Reshaping an antibody interface against RsfS

The target is ribosomal silencing factor RsfS from Ichthyocystis: MDDLLHQLIINTLETHKAQDVVFLDTSSFSTIFDSMIVASVGNPRHVQALGRYLVEALRKDKYQIVGVEGEGDGNWILIDAGVTIIHIMLTEVREYYAIEELWNKSPGSSRK

The starting binder is an antibody Fv: VH: EVQLQESGAELMKPGASVKISCKATGYTFTDYQMEWIKQRPGHSLEWIGEIDPKKGYTYYNEKVKGKVTFTADASSNTAYMQLSSLTSEDSAVYYCARNKLGDTYWGQGTTLTVSS VL: DIELTQSPATLSVTPGDSVSLSCRASQSVVYLLHWYQQKSHESPRLLIKYIDELASGIPSRFSGSGSGTDFTLSINSVETEDFGVYFCQQSIPLRRTFGGGTKLDIK

Co-folded model of the target and the binder:
């Protein structure tokens, strides 16, 4: 678990007004990644901006970015930071897919 | 029981248009997006796009923009895919599908044949 | 678009053999990689979702593994009902693509 990486991601998301930021500890369920962070915002332009801010913050602190997907649509951006996966979603898209229910086996949930 | 029933096989001439239907039963139609998938004989599956029948939002594969139009009629629980300016490259089986987080249902497929 | 390359194109086996089918992505699909089976004249059927989670009703002889760009579907002790074509599919947000398929034939 990389607490500094998680704190950077969560702080960046909250500083830029992401809603309902949730941390999921997936290390006991997944062989692929250790953690997942899910956040939502209210409009597509804000989704895109938040993705840009997070990529910039990760690069500034020299964290690996394996991939970024979905930035052109403004509905759902996925950022692969290696051991941590970040989902930035429109609120209604997040409610529809409820993707955190696939991985939310507590106790890793940490946010409003 | 969730079921997706597609319209029957179509034989069309080049340049024509066709509208394929997908009638949904066994669930609340407007709560789920509907996907469309193309499969040419002997080829892989090709995702065409999807429609949100509640809001009418559509997303199309870039390769089919201008060829395909999705619509949905909530009163009849039916999704539609219209293909225009048909060519032989449009000859395929077309599936509608409801896929959400591994909860998947597929129509039986509609065979479209475009010949001169 | 993310290209998915499956190999081999055809795999001929005897029932009881164990096999592995490969899927490689042109860029990371993270964990959004799924496997489908299609038998002749049938609609595709979901086998494995999210790399390694068996779909409902799928026998435990099927398994998935991999990460990022390299993925494997394994069938332990192939049964006669398993012959058909297998497709990998990626579901990176709002854009889906399928691999070209691997045909599993009886030897």
């Amino acid at each position: 678990m990389d607490d500094l990486l998680h704190q950077l991601i969560i702080n960046t998301l909250e500083t830029h007004k992401a809603q309902d930021v949730v941390f999921l500890d997936t290390s006991s369920f997944s062989t692929i990644f250790d953690s997942m962070i899910v956040a939502s915002v209210g409009n597509p332009r804000h989704v895109q901006a938040l993705g840009r801010y997070l990529v910039e913050a990760l690069r500034k602190d020299k964290y690996q970015i394996v991939g970024v997907e979905g930035e052109g649509d403004g509905n759902w951006i996925l950022i692969d930071a290696g051991v941590t996966i970040i989902h930035i979603m429109l609120t209604e898209v997040r409610e529809y897919y409820a993707i955190e229910e696939l991985w939310n086996k507590s106790p890793g949930s940490s946010r409003k | 029981e969730v079921q997706l029933q597609e319209s029957g096989a179509e034989l069309m001439k080049p340049g024509a248009s066709v509208k394929i239907s997908c009638k949904a039963t066994g669930y609340t139609f407007t709560d789920y997006q509907m996907e469309w998938i193309k499969q040419r004989p002997g080829h892989s599956l090709e995702w065409i796009g999807e429609i949100d029948p509640k809001k009418g939002y559509t997303y199309y594969n870039e390769k089919v923009k201008g060829k395909v139009t999705f619509t949905a009629d909530a009163s009849s629980n039916t999704a539609y895919m219209q293909l225009s300016s048909l060519t032989s490259e449009d000859s395929a089986v077309y599936y509608c599908a409801r896929n959400k987080l591994g909860d998947t249902y597929w129509g039986q497929g509609t065979t479209l044949t475009v010949s001169s | 678009d993310i290209e998915l390359t499956q190999s081999p194109a055809t795999l001929s086996v005897t029932p009881g053999d164990s096999v592995s089918l490969s899927c490689r992505a042109s860029q990371s699909v993270v964990y959004l990689l799924h496997w489908y089976q299609q038998k002749s004249h049938e609609s595709p059927r979901l086998l494995i979702k999210y790399i390694d989670e068996l779909a409902s009703g799928i026998p435990s002889r099927f398994s998935g593994s991999g990460s990022g760009t390299d993925f494997t579907l394994s069938i332990n002790s192939v049964e006669t009902e398993d012959f058909g074509v297998y497709f990998c599919q990626q579901s990176i947000p709002l854009r889906r693509t399928f691999g070209g398929g691997t045909k599993l034939d009886i030897k």

Binder residues carry H: for the heavy chain or L: for the light chain, numbered sequentially along each. Target residues have no prefix. All structures and binding effects here are model predictions, and none is an experimental finding.

The site spans a helical stretch bearing Tyr96, Tyr97 and Trp103, strands bearing Glu69, Trp76, Leu78, Asp80, Ile85 and His87, and loops bearing Phe33, Asp73 and Asn75. The heavy chain starts against Tyr96 and Tyr97, while the light chain covers the strands and nearby loops. Each candidate is built from, and compared with, the best design so far, called the parent sequence.

Candidate 1. Taken alone, L:R96T may well bind less tightly than the parent sequence, by prediction. L:Arg96, in CDR-L3, only grazes Tyr97, yet the threonine variant has no reliable docked structure. So faint a contact does not explain the loss, and the arginine stays.

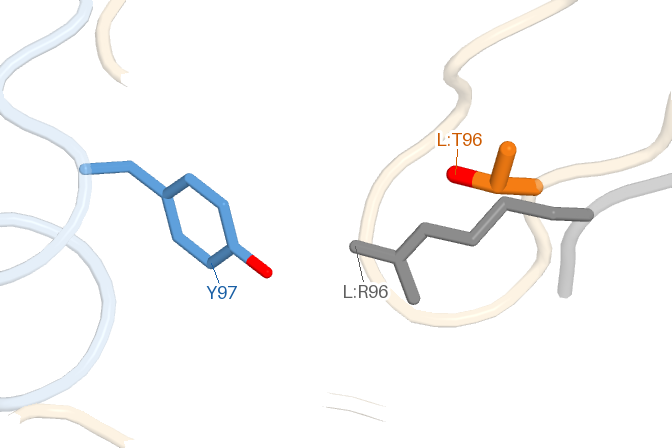
L:R96T beside Tyr97, with the old side chain gray, the new one orange and target residues blue. These views use one predicted model apiece and draw its polar contacts as dashes; the text counts only contacts that most of the models share.

Candidate 2. The sequence containing H:K55H/L:P93V is predicted to bind far more loosely. H:Lys55, in CDR-H2, lies at the fringe of Glu92, while L:Pro93, in CDR-L3, rests against Trp76 and Leu78. The variant cannot be placed with confidence. It gives up both a positive charge near an acid and a rigid ring on a hydrophobic patch, and either could matter.

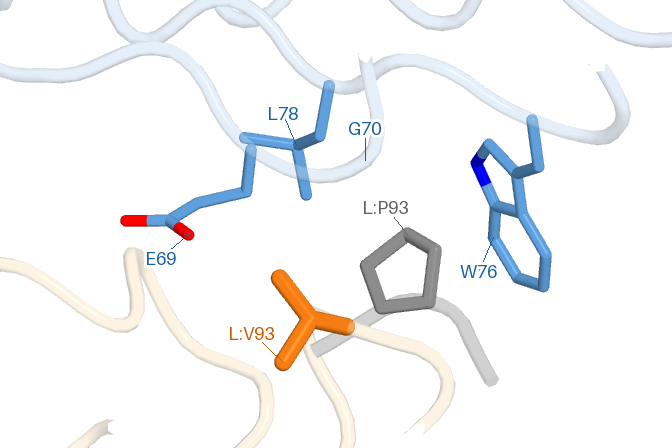
L:P93V near Trp76 and Leu78, with the variant laid onto the parent's pose.

Candidate 3. Once L:L32R is introduced, the Fv is expected to become a much weaker binder. L:Leu32, in CDR-L1, just brushes Leu78, and the arginine version yields no trustworthy complex. A long, charged side chain may be hard to accommodate beside this nonpolar surface.

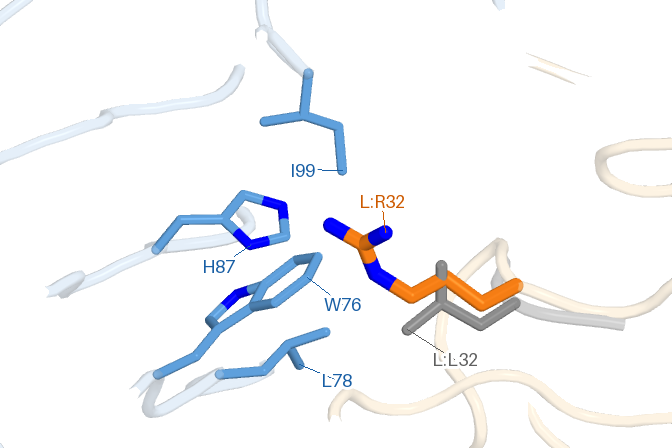
L:L32R near Trp76, Leu78, His87 and Ile99, overlaid on the parent's pose.

Candidate 4. H:Y32D/L:L32N greatly weakens predicted binding, so it too is dropped. H:Tyr32, in CDR-H1, has only a glancing contact with Tyr96, as L:Leu32 does with Leu78, and the variant's placement is uncertain. The effects cannot be separated, although two setbacks with polar replacements hint that L:32 prefers a hydrophobic residue.

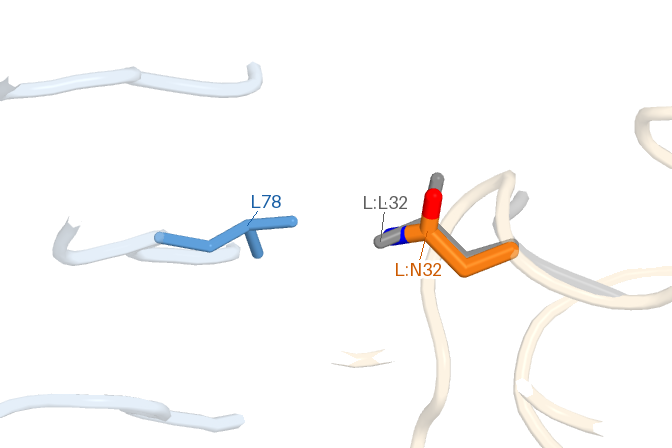
L:L32N beside Leu78, with the variant superimposed on the parent's pose.

Candidate 5. The L:Y31L/L:L94R variant may well bind much less tightly, according to the model. L:Tyr31, in CDR-L1, nestles among Phe33, Met36, His87 and Trp103 and hydrogen-bonds to His87. L:Leu94, in CDR-L3, lies against Asn75. No dependable pose emerges. Leucine lacks tyrosine's ring and hydroxyl, a plausible cost, but the arginine may contribute too.

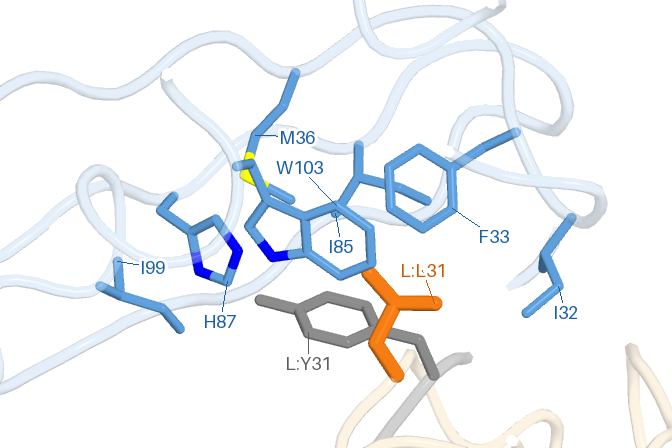
L:Y31L among Phe33, Met36, His87 and Trp103, laid onto the parent's pose.

Candidate 6. The sequence containing L:L94Y binds with roughly unchanged tightness in the prediction. Tyrosine leans on Asn75 just as leucine does, while neighbouring L:Pro93 loses touch with Leu78. There seems to be room for a ring here but no reward for it, and the parent sequence is retained.

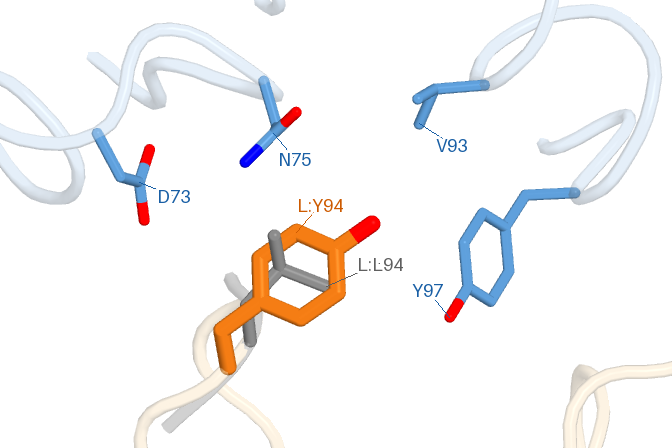
L:L94Y with Asp73, Asn75, Val93 and Tyr97.

Candidate 7. With H:K100F/L:L94N introduced, the Fv is modelled as a weaker binder. H:Lys100, in CDR-H3, lies along Tyr96 and hydrogen-bonds to its backbone, and L:Leu94 meets Asn75. The variant does not dock convincingly. Phenylalanine has no side-chain hydrogen-bond donor, and asparagine offers less nonpolar surface than leucine, so either swap could be responsible.

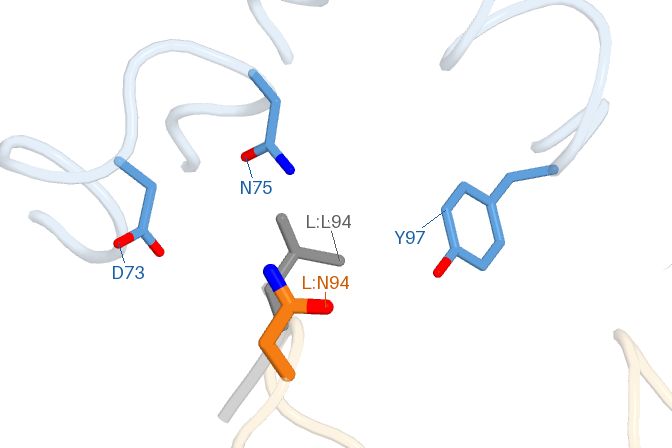
L:L94N with Asp73, Asn75 and Tyr97.

Candidate 8. H:K100Y sharply weakens computed binding. This time the lysine is replaced on its own, and again there is no reliable pose. Its flexible chain can both lie against Tyr96 and deliver an amino group to the backbone, a combination that aromatic rings apparently cannot reproduce here.

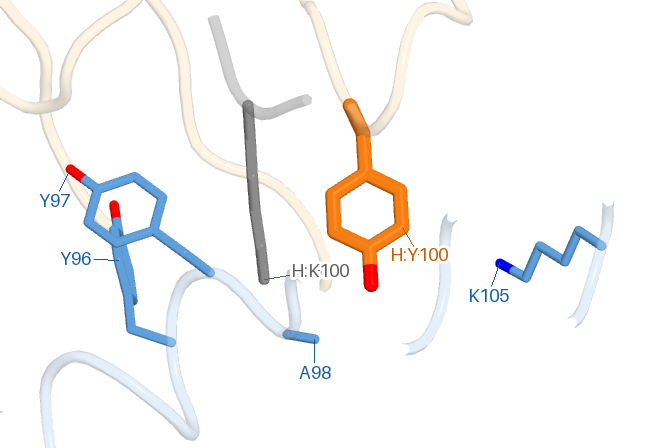
H:K100Y with Tyr96, Tyr97, Ala98 and Lys105.

Candidate 9. On its own, L:Q27R may well bind far more tightly than the parent sequence, the model suggests. L:Gln27, in CDR-L1, hydrogen-bonds to Glu69, and arginine turns that contact into a salt bridge. Elsewhere, L:Arg95 pairs with Asp73 and H:Lys100 gains contact with Tyr97. Matching the acid with a positive charge probably helps settle the wider interface. This becomes the parent sequence.

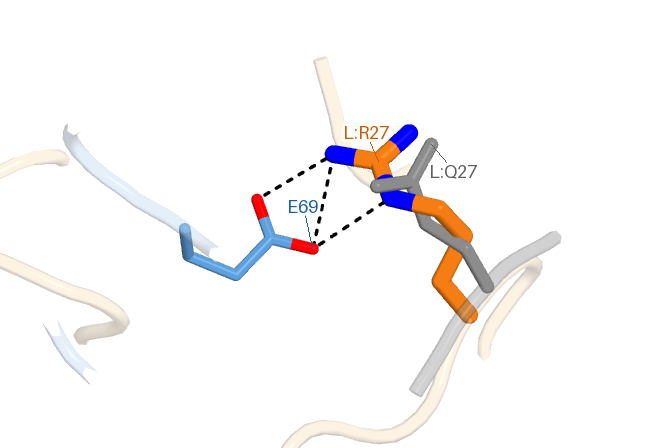
L:Q27R beside Glu69.

Candidate 10. The sequence containing L:V30P is predicted to bind more tightly and is carried forward. L:Val30, in CDR-L1, touches Phe33, Asp80 and Ile85, and proline trades Phe33 for Leu78. Its compact ring may fit the strand surface while steadying the loop. L:Tyr50 and L:Glu53 also pick up contacts with the target's tail, at Arg111 and Ser110, while L:Ile51 leaves Ile32.

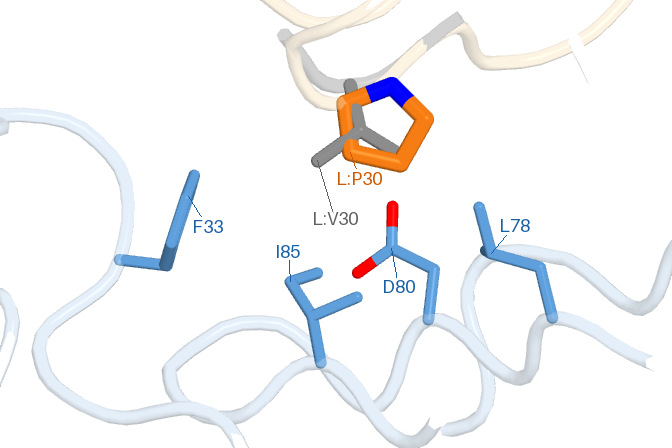
L:V30P with Phe33, Leu78, Asp80 and Ile85.

Candidate 11. Once L:S28H is introduced, the Fv is expected to be neither a tighter nor a weaker binder. L:Ser28, in CDR-L1, hydrogen-bonds to Asp80, whereas histidine rests on Val66 instead. The exchange of a polar contact for packing appears about even, and serine stays.

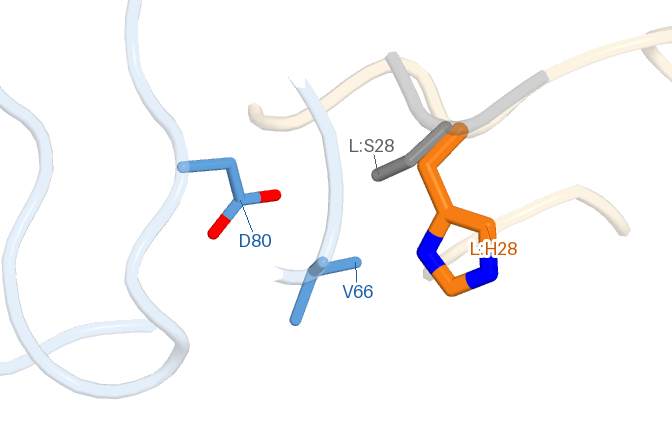
L:S28H with Val66 and Asp80.

Candidate 12. L:P30F greatly weakens predicted binding. Phenylalanine keeps proline's contacts with Leu78, Asp80 and Ile85 and spreads onto Gly67, Glu69 and Ile79. Despite other gains at Ile32 and Leu102, L:Ile2 loses Glu69 and some tail contacts disappear. Touching more residues need not mean fitting better: the large ring may crowd the strands, and the loop loses proline's constraint.

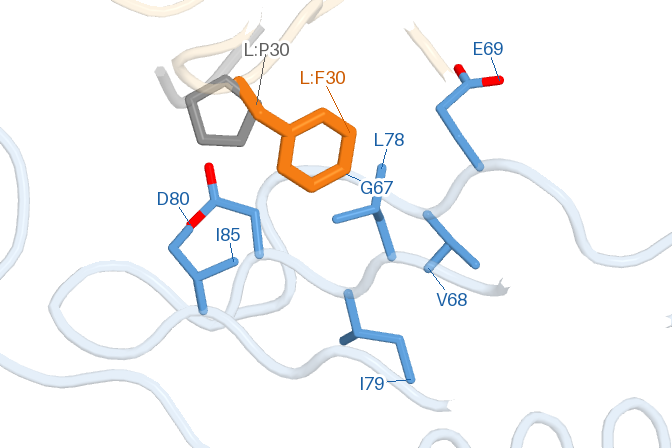
L:P30F with Gly67, Glu69, Leu78, Ile79, Asp80 and Ile85.

Candidate 13. Taken alone, L:Y31V is likely to bind much less tightly in the model. Valine touches Trp103 and Arg111 but gives up Phe33, Met36 and His87, including the hydrogen bond. L:Asp52 and L:Glu53 also lose their hold on the tail. Together with candidate 5, this suggests that a smaller aliphatic residue cannot fill tyrosine's pocket.

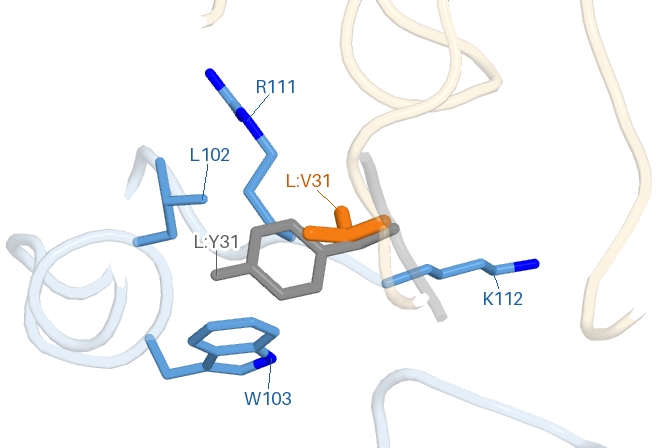
L:Y31V with Leu102, Trp103, Arg111 and Lys112, the earlier binder laid onto the new pose.

Candidate 14. The sequence containing L:P93I is computed to bind far more loosely. Proline sits on Trp76 and Leu78, while isoleucine keeps Trp76 but exchanges Leu78 for Gly70. The binder shifts, and L:Leu94 comes away from Asn75. Hydrophobicity alone seems insufficient, perhaps because proline also shapes CDR-L3.

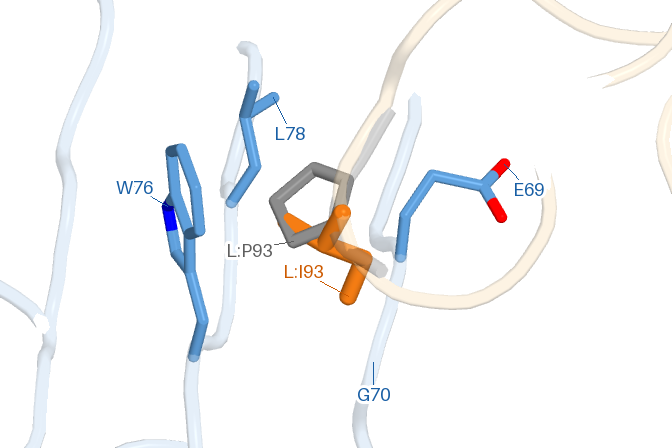
L:P93I with Glu69, Gly70, Trp76 and Leu78.

Candidate 15. With L:P93D in place, the Fv becomes a much weaker predicted binder. The ring that meets Trp76 and Leu78 is gone, and no credible pose remains. Aspartate would bring negative charge to a hydrophobic patch near Glu69. Since the valine and isoleucine variants also fare badly, loss of proline's shape is the likelier common cause.

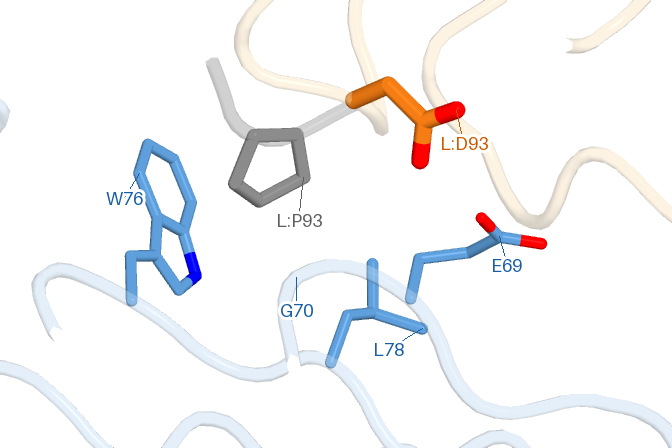
L:P93D near Glu69, Trp76 and Leu78, overlaid on the parent's pose.

Candidate 16. H:Q33Y/H:Y59R strengthens predicted binding and becomes the parent sequence. In CDR-H1, H:Tyr33 keeps glutamine's packing and backbone hydrogen bond with Tyr96 and also reaches Tyr97. In CDR-H2, H:Arg59 forms a salt bridge with Asp73, which tyrosine only skims. L:Leu94 gains Trp76 as well. Both swaps make chemical sense, but neither can be credited alone. L:Asp52 and L:Glu53 let go of the tail, suggesting those contacts are dispensable.

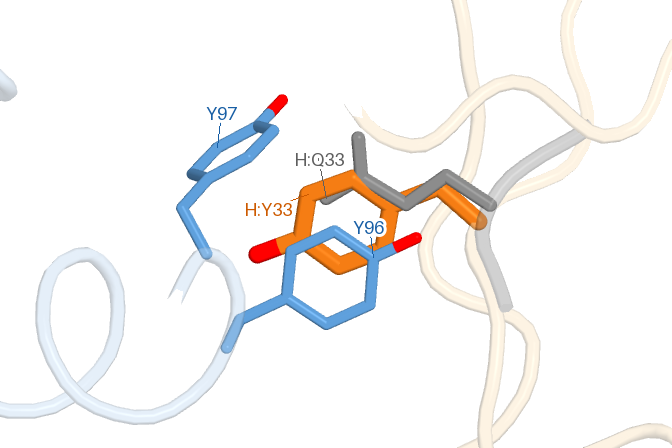
H:Q33Y with Tyr96 and Tyr97.

Candidate 17. By itself, L:P30I may well bind less tightly than the parent sequence, by prediction. Isoleucine adds Phe33 to proline's contacts with Leu78, Asp80 and Ile85. However, L:Ser28 loses its hydrogen bond to Asp80, L:Ile2 leaves Glu69, and H:Lys100 leaves Tyr97. Proline may hold its neighbours in position better than a branched side chain does, and it stays.

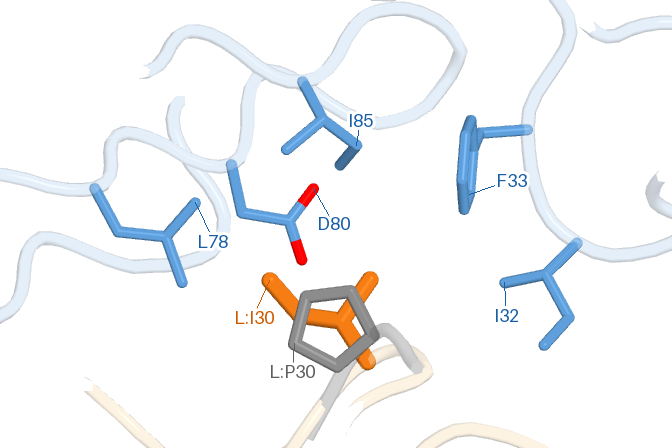
L:P30I with Phe33, Leu78, Asp80 and Ile85.

Candidate 18. The sequence containing H:Y33F/L:P30F is expected to bind far more loosely and is set aside. H:Phe33 keeps the Tyr96 contacts but misses Tyr97. L:Phe30 again spreads over the strands, and the L:Ile2 contact with Glu69 and the L:Ser28 bond to Asp80 are lost. L:P30F alone carries a large predicted penalty in candidate 12, so this says little about H:Tyr33's hydroxyl.

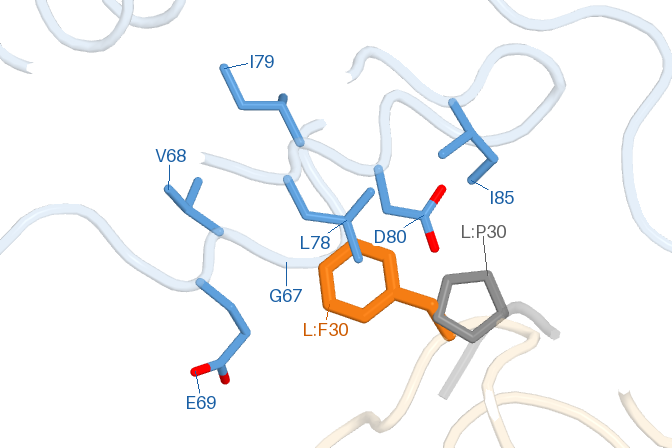
L:P30F with Gly67, Val68, Glu69, Leu78, Asp80 and Ile85.

The best design overall is candidate 16, which carries H:Q33Y/H:Y59R/L:Q27R/L:V30P. It is predicted to bind far more tightly than the start, with a confidently modelled interface.

Its sequence is: VH: EVQLQESGAELMKPGASVKISCKATGYTFTDYYMEWIKQRPGHSLEWIGEIDPKKGYTRYNEKVKGKVTFTADASSNTAYMQLSSLTSEDSAVYYCARNKLGDTYWGQGTTLTVSS VL: DIELTQSPATLSVTPGDSVSLSCRASRSVPYLLHWYQQKSHESPRLLIKYIDELASGIPSRFSGSGSGTDFTLSINSVETEDFGVYFCQQSIPLRRTFGGGTKLDIK

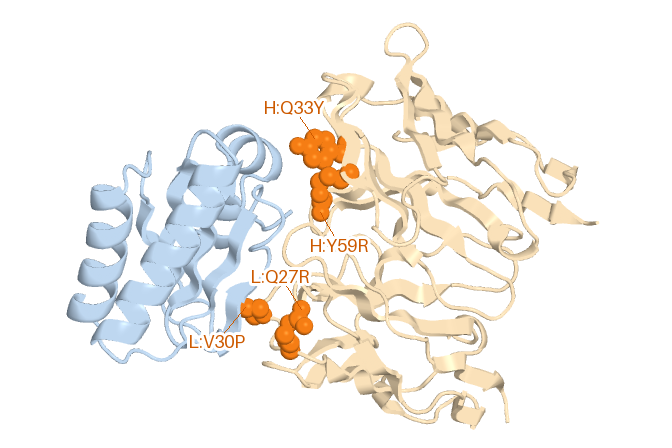
The whole final complex, with the target pale blue, the binder pale orange and side chains that differ from the start as orange spheres.

The predictions favor a binder that meets this target's acids with positive charges. The clearest case is L:Arg27 at Glu69. H:Arg59 pairs with Asp73 and H:Lys55 with Glu92, although neither is tested alone.

At the hydrophobic surfaces, they favor particular shapes. L:31 suits a tyrosine that fills the space among Phe33, Met36 and Trp103 and bonds to His87. L:30 suits proline against Leu78 and Ile85, as L:93 does against Trp76 and Leu78. Around Tyr96 and Tyr97, the favored arrangement has lysine at H:100, tyrosine at H:33 and arginine at L:96, which hydrogen-bonds to Tyr97 in the final model.

There is some latitude at L:28, which accepts histidine, and at L:94, which accepts tyrosine. The predictions argue against replacing either proline, shrinking L:Tyr31 or L:Arg96, placing an aromatic ring at H:100, or putting a charged or polar residue at L:32.